# Side-chain requirements of a nanobody interface with a SpoVT-AbrB domain-containing protein

The surface covered by the nanobody consisted of several β-strands and their neighboring loops, where small and aliphatic side chains lay among polar and charged ones. It belonged to a bacterial SpoVT-AbrB domain-containing protein. All structures and binding outcomes described here were computed, and none was tested by experiment.

Target sequence: MSTLTIKNTRTKVSPGGVITLPVSARKALGMKPKTGSRVTVAVKGDVVLLAPATADGGFRVSPSGQMEVRGDALKVLEGGKERHFYFELDDESHTVALHPWG

Starting nanobody sequence: DVQLVESGGGLVQPGGSLRLSCAASGFTSSLFSMSWFRQAPGKEREFIGAINLVFDVTYYAVSEKGRFTISRDNSKNTLYLQMNSLRPEDTAVYYCAASDKYRSMKRAMGYNYWGQGTLVTVSS

Here is the predicted structure of the unmutated complex.
């Protein structure tokens, strides 16, 4: 019914700025299983947004779902309680939102 | 706050074309998405299409996307709906909507700003 899915599990951004995209987020972004990919990262308000990269630009996502978050996007995620954030997924628009916890 | 004002509605013959405009004003930099809906008399409000303003990507409902095209002007404060090959069943009030949050773009409840609507009548 709704196109948006909230992941119920909080997750942390590592001290080095690394996050792991769960399988459900990778599917929403149109990624194939066990395949690396690339994403575009944007900040809007206090939310980090991901979309599929349309060219060789963007940020690398490893086959296991790991990616670096830098700059303003990292600052947003670090603002969550204990560096936690949660995912919101939109399978129809192929986007993912990262929301700082708390 | 954001204000939306639609314009460009009117009477058009079947097979004709019409371009609707939606002028956005206020805190438009806060917007995540904008969309077009329509509502025919006695029917539920129907999603036409939307644009994600963060990534500048458009989405369309249903098979009718070949006749309708969503676009923006260079300022990105005006959304357009180009409607071609119009039919009597396209007669409706057309609404512009916008959201300042990450929400479903296909559902009316995902939008917190609405224009007054503009009437399009397709008749001989």
């Amino acid at each position: 019914m709704s196109t948006l899915t909230i992941k119920n599990t909080r997750t942390k951004v590592s001290p080095g700025g690394v996050i792991t995209l769960p399988v459900s987020a990778r599917k929403a972004l149109g990624m194939k299983p066990k395949t690396g990919s690339r994403v575009t990262v944007a900040v809007k308000g206090d939310v980090v947004l991901l979309a599929p990269a349309t060219a060789d630009g963007g940020f690398r996502v490893s086959p296991s779902g790991q990616m670096e978050v830098r700059g303003d996007a990292l600052k947003v995620l670090e603002g969550g309680k204990e560096r936690h954030f949660y995912f919101e997924l939109d399978d129809e628009s192929h986007t993912v939102a990262l929301h700082p916890w708390g | 706050d954001v204000q939306l004002v639609e314009s460009g509605g009117g009477l058009v013959q079947p097979g004709g074309s019409l371009r609707l405009s939606c002028a956005a004003s206020g805190f438009t930099s806060s917007l995540f998405s904008m969309s077009w809906f329509r509502q025919a008399p006695g029917k539920e409000r129907e999603f036409i299409g939307a644009i994600n303003l963060v990534f500048d990507v458009t989405y369309y409902a249903v098979s009718e996307k070949g006749r309708f095209t969503i676009s923006r002007d260079n300022s990105k404060n005006t959304l357009y709906l180009q409607m071609n090959s119009l039919r009597p069943e396209d007669t409706a009030v057309y609404y512009c909507a916008a959201s300042d949050k990450y929400r479903s773009m296909k559902r009316a409840m995902g939008y917190n700003y609405w224009g007054q609507g503009t009437l399009v009548t397709v008749s001989s």

Residues were numbered sequentially along each chain, without an antibody scheme. In the starting model, the binder's CDR1 loop met target K44 and L49, CDR2 extended over the strands around target A42 and L49 and reached S93, and CDR3 engaged the target's N-terminus, L49 and the stretch from E88 to A97. Each candidate carried mutations in the nanobody and was compared with its parent, the best design up to that point, here called the working design.

## CDR2 and CDR3 against the target strands

The first candidate combined Y102F with S104G, and its predicted effect on binding was unfavorable. Binder Y102 had formed hydrogen bonds with target T95 and the backbone of D90. Phenylalanine kept much of the packing but, lacking a hydroxyl, lost those bonds, while G104 still bonded to target T3 through its backbone. Binder Y59 gained a hydrogen bond to target E92. The missing hydroxyl was a plausible cause, although glycine's flexibility could also have contributed.

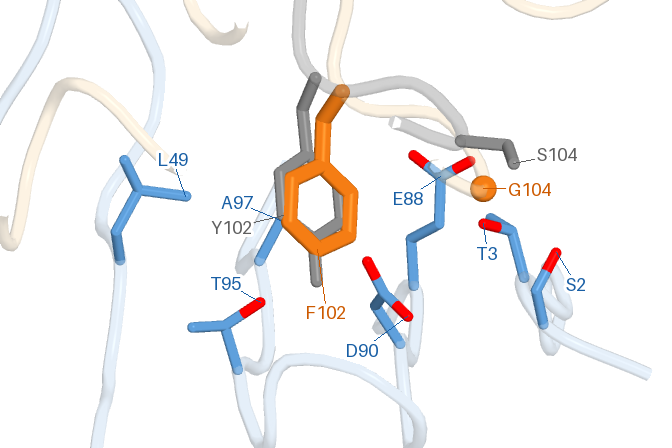
Y102F and S104G near target T3, L49, D90 and T95, with old side chains in gray, new ones in orange and target residues in blue. Each close-up shows one of several predicted models, with close polar atoms joined by dashes; the discussion ignores those that don't recur across predictions.

Against the target, the V57I candidate was predicted to perform better than the working design. Valine had made no lasting contact, whereas isoleucine, larger by one carbon, just grazed target A51. This may have extended the nonpolar contact surface, though so light a touch offered only a partial explanation. V57I was carried forward.

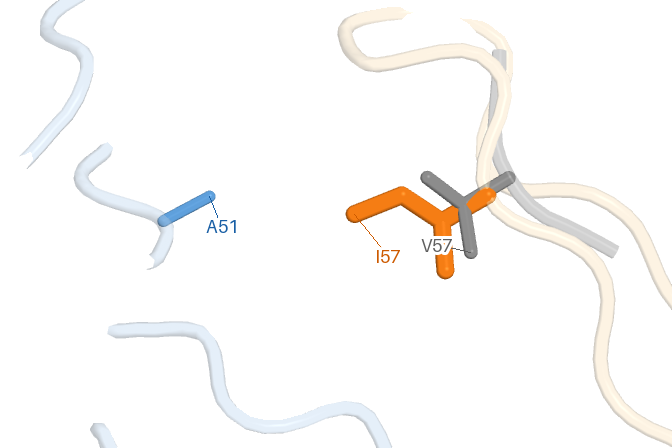
V57I beside target A51.

With F55V, modeled binding deteriorated sharply. The phenylalanine in CDR2 had lain across target T40, A42, L49, L50, A51 and T95, and the valine variant could not be placed reliably on the target. A short, branched side chain probably could not span this patch, despite being hydrophobic.

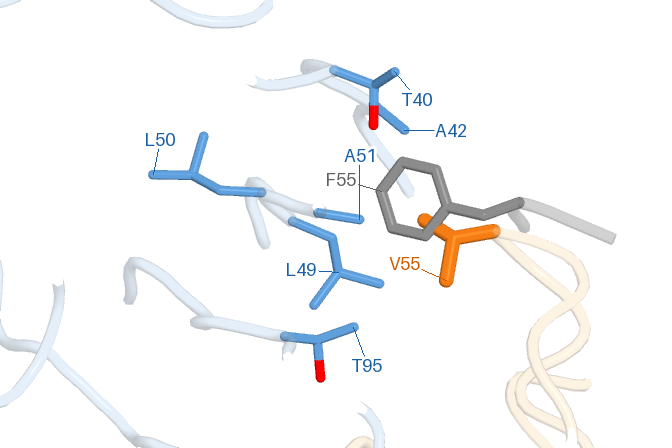
F55V with target T40, A42, L49, L50, A51 and T95.

Y102K was computed to be strongly unfavorable for binding. The tyrosine had rested against target L4, L49, E88 and A97 while hydrogen bonding to T95; with lysine, no dependable complex emerged. Although acidic target residues lay nearby, a flexible, charged chain appeared to be a poor substitute for a flat ring.

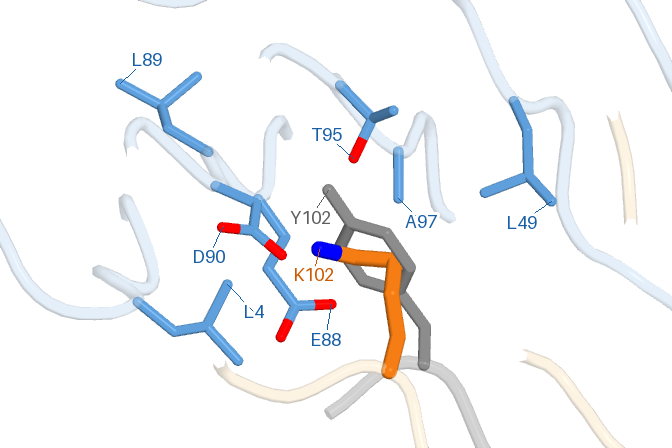
Y102K among target L4, L49, E88, D90, T95 and A97.

F55G greatly lowered predicted binding. Glycine removed the whole side chain that had covered the target patch around A42, L49 and A51, and the binder's placement became uncertain. Together with the valine result, this suggested that the ring's broad contact helped to anchor CDR2.

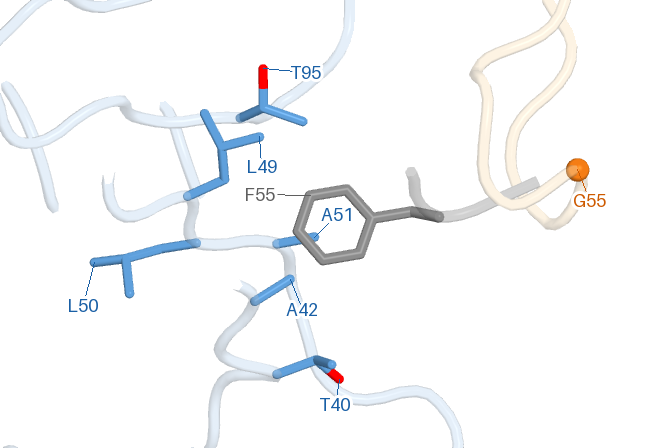
F55G laid onto the earlier design's pose, with target T40, A42, L49 and A51.

## Around CDR3 and the CDR1 backbone contact

The predicted effect of pairing Y102F with R103P was neutral, and the working design was retained. F102 lost the hydrogen bonds to target T95 but packed broadly, adding L89, D90 and V96 to its partners. Whereas binder R103 had only brushed target L4, proline lay against E88 and D90. Binder S104 also gained hydrogen bonds to target D90, and binder I57 met target S93. These gains may have offset the missing hydroxyl.

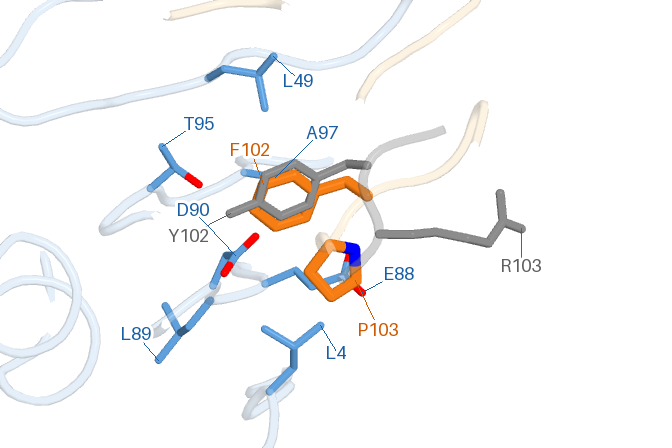
Y102F and R103P with target L4, L49, E88, D90 and T95.

The R103W candidate was expected to perform far worse than the working design. Arginine had made only glancing contact with target L4, yet the tryptophan variant had no well-defined position on the target. That slight contact did not explain so large a penalty; the rigid indole may have been hard to accommodate near the target's N-terminus.

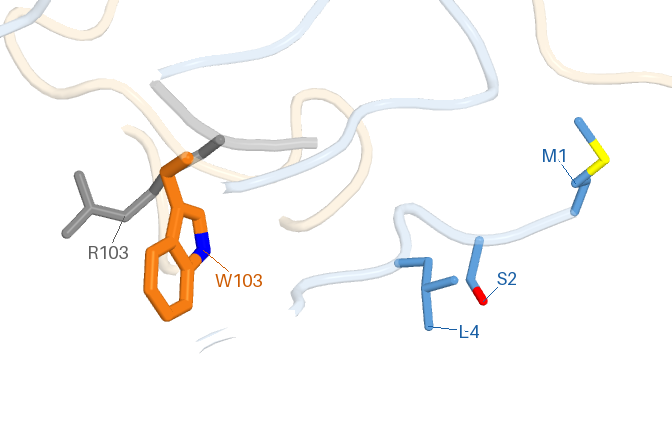
R103W near target M1, S2 and L4.

Modeled binding deteriorated severely with L31T in CDR1. Binder L31 had hydrogen bonded to target K44 through its backbone, and the variant gave no trustworthy arrangement. Because threonine offers the same backbone groups, the contacts left the result unexplained, although its β-branching might have altered the loop's shape.

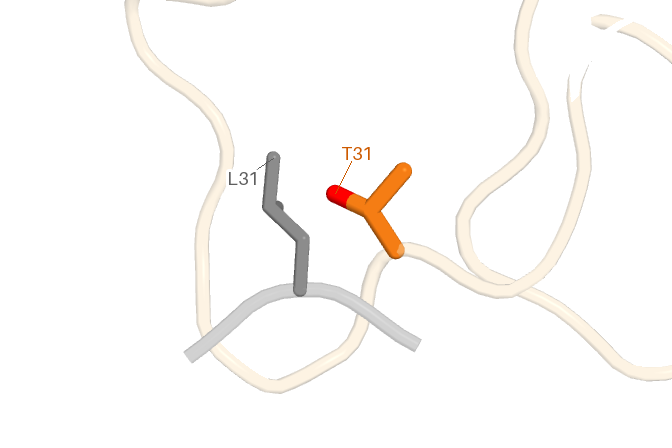
L31T, with no target residue close enough to be drawn.

R103L was predicted to be unfavorable for binding. Leucine gave up arginine's light touch on target L4 without finding another stable partner, and binder Y102 also lost its packing against L4. Position 103 may therefore have mattered partly through its influence on the neighboring ring.

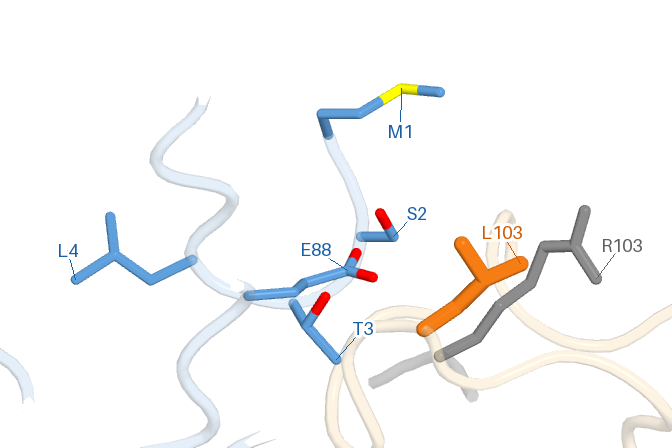
R103L near target M1, S2, T3, L4 and E88.

Together, I57S and Y102F lowered computed binding. Serine no longer reached target A51, while phenylalanine lost the hydrogen bonds to target T95 and exchanged packing on L4 for D90. Binder F55 also parted from target T95. Either mutation could have been responsible, and the extra CDR3 contacts seen alongside proline at 103 were absent.

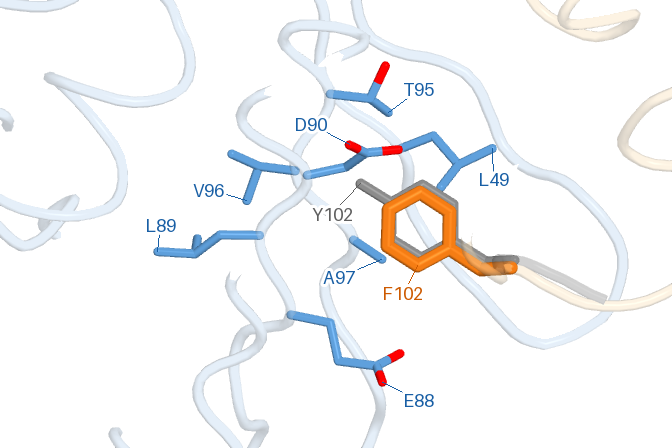
Y102F in the candidate also carrying I57S, with target L49, E88, D90, T95 and A97.

The modeled effect of Y102H was highly unfavorable. Tyrosine's packing around target L49 and A97 and its bonds to T95 gave way to an unresolved binding mode. Histidine is aromatic and can form hydrogen bonds, but its smaller, more polar ring probably matched neither the reach nor the nonpolar surface of tyrosine.

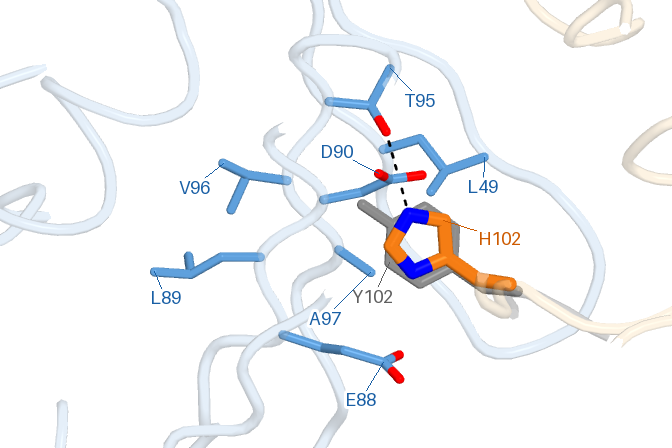
Y102H among target L49, E88, D90, T95 and A97.

## CDR3 and the target segment around E92

The candidate bearing K106Y and M109S was predicted to outperform the working design. Binder K106 had formed a salt bridge with target E92; tyrosine kept the packing there without the charge pair, and binder S104 gained a hydrogen bond to E92. Position 109 had no persistent target contact before or after, and binder F55 lost its packing on target T95. Exposed salt bridges often contribute little, which may explain why this one was dispensable, but the benefit could not be assigned to either mutation. Both were carried forward.

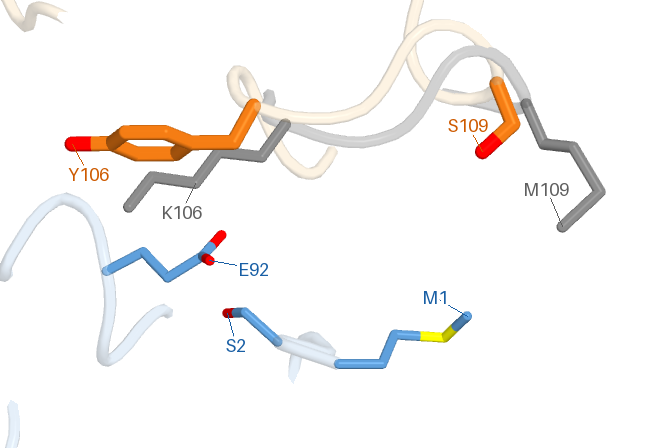
K106Y and M109S with target M1, S2 and E92.

With Y102F and R103L combined, computed binding fell far below that of the new working design. F102 lost contact with target L4 and the hydrogen bonds to T95, while L103 grazed L4 but no longer D90. Binder Y59 and S104 lost their bonds to target S93 and E92, respectively, although binder Y106 gained packing on target T3. Unlike proline, leucine at 103 seemed to bring no compensation for the missing hydroxyl.

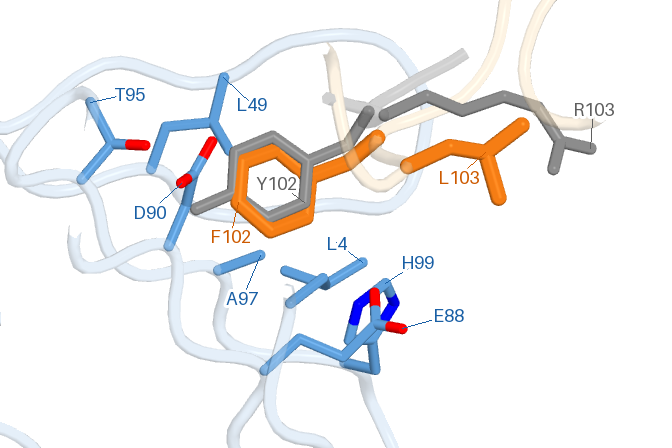
Y102F and R103L with target L4, L49, E88, D90, T95 and A97.

## The target surface around K44, L49 and T95

F32N was predicted to be very unfavorable for binding. The CDR1 phenylalanine had leaned on target K44 and L49, and no reliable complex was obtained with asparagine. A small amide was probably ill suited to the nonpolar surface offered by leucine and the hydrocarbon stem of lysine.

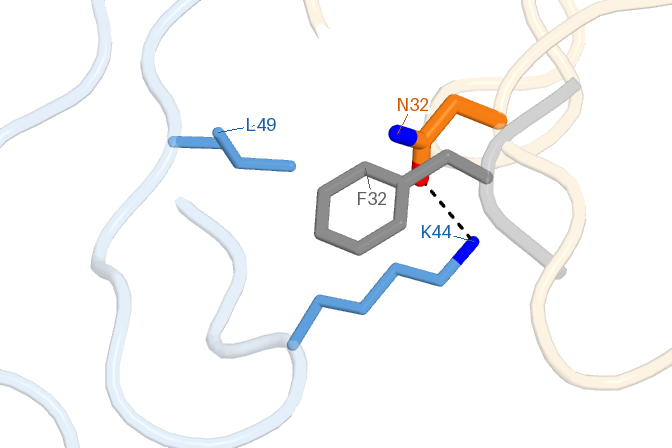
F32N beside target K44 and L49.

F32Q also lowered modeled binding greatly. Without the ring against target K44 and L49, the nanobody again lacked a credible placement. Glutamine's extra length brought no rescue, which pointed to a need for nonpolar or aromatic character at this position.

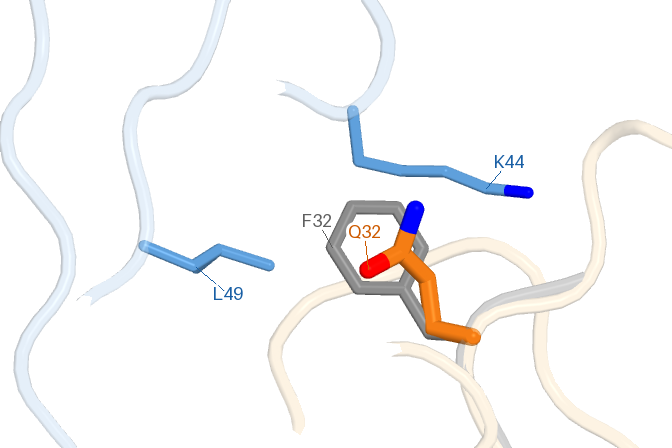
F32Q laid onto the earlier design's pose, beside target K44 and L49.

The computed effect of N52V in CDR2 was strongly unfavorable. Asparagine had scarcely reached target T95, yet the valine variant could not be positioned with confidence. Direct contact did not account for this. Asparagine often stabilizes turns, so a role in shaping the loop that carried binder F55 was possible.

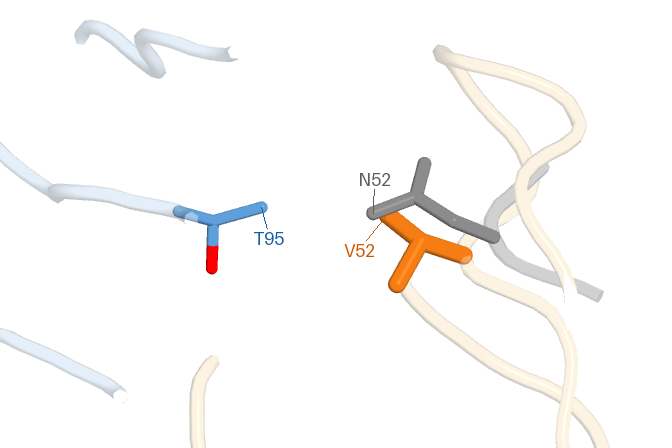
N52V beside target T95.

The Y102L candidate was expected to perform much worse than the working design. Leucine still packed against target T95 and A97 but lost L4, L49, E88 and the hydrogen bonds to T95. Elsewhere, binder V54 left target K44, binder Y59 shifted from target S93 to H94, and binder F55 and S104 gained packing on target V41 and E92. The smaller side chain apparently filled the site poorly and allowed the interface to shift.

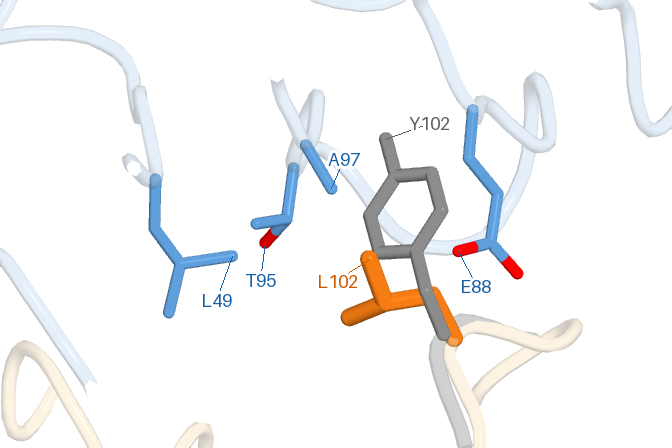
Y102L with the old binder laid onto the new pose, among target L49, E88, T95 and A97.

With S29D and N52D, predicted binding deteriorated steeply. D29 kept the backbone hydrogen bond to target K44, and D52 still skimmed target T95. Binder S104 lost its bond to target E92, while binder F55 regained target T95. These modest changes did not explain the size of the loss, although added negative charge may have been costly against a site containing target E88, D90 and E92.

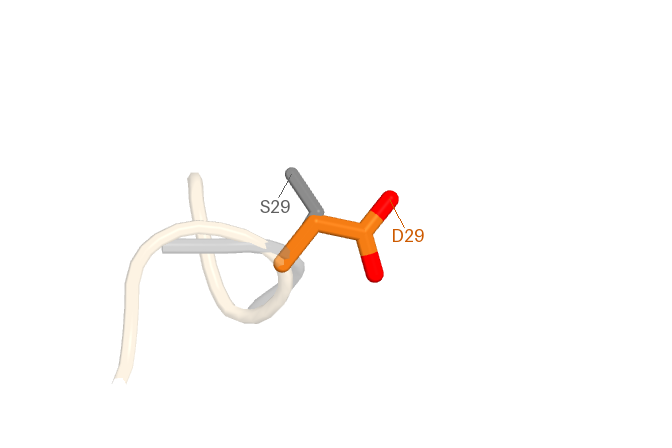
S29D in the candidate also carrying N52D, with no target residue close enough to be drawn.

Y102W with S104H was computed to be highly unfavorable for binding. The original residues had hydrogen bonded to target T95 and E92, respectively, and their replacements yielded no convincing complex. Both new side chains were larger, making crowding plausible, but their effects could not be separated.

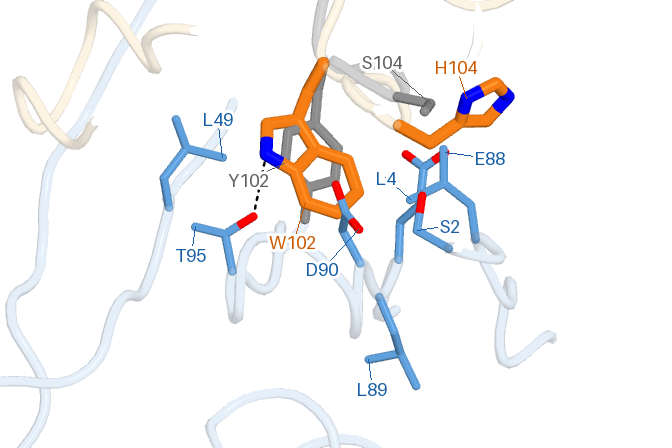
Y102W and S104H with target S2, L4, L49, E88, D90 and T95.

## The interface as a whole

The best design carried V57I, K106Y and M109S. It was predicted to bind far better than the starting nanobody, with moderate confidence in the modeled interface.

Final sequence: DVQLVESGGGLVQPGGSLRLSCAASGFTSSLFSMSWFRQAPGKEREFIGAINLVFDITYYAVSEKGRFTISRDNSKNTLYLQMNSLRPEDTAVYYCAASDKYRSMYRASGYNYWGQGTLVTVSS

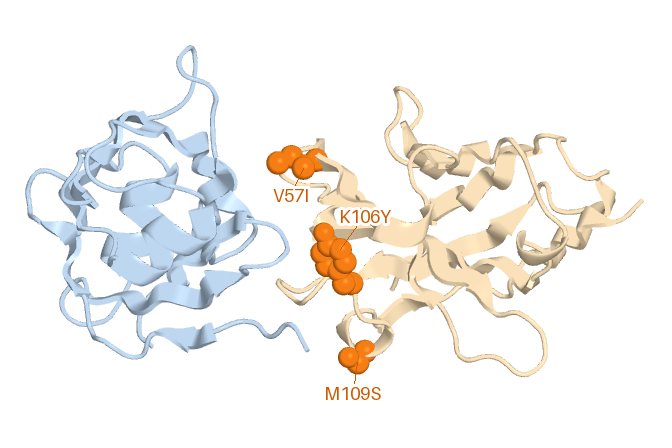
The final complex, with the target in pale blue, the binder in pale orange and side chains that differ from the start as orange spheres.

The predictions favored a binder that gathered aromatic side chains around target L49: F32 toward target K44, F55 across target T40, A42 and A51, and Y102 against target E88, T95 and A97. Tyrosine suited position 102 best, apparently by combining packing with hydrogen bonds to target T95; phenylalanine kept pace only alongside R103P. Binder V54 and the backbones of binder S29 and L31 held target K44, while binder Y59 engaged target S93. Around this core, the models preferred isoleucine at 57 and the pairing of Y106 with S109, in a design where target E92 received packing from binder Y106, a hydrogen bond from S104 and a salt bridge from R107.

The predictions disfavored small, aliphatic or strongly polar replacements for the central rings, as well as tryptophan or leucine at 103, paired aspartates at 29 and 52, and joint enlargement of 102 and 104. They also favored retaining binder L31 and N52, whose side chains made little direct contact but whose tested replacements were computed to be costly.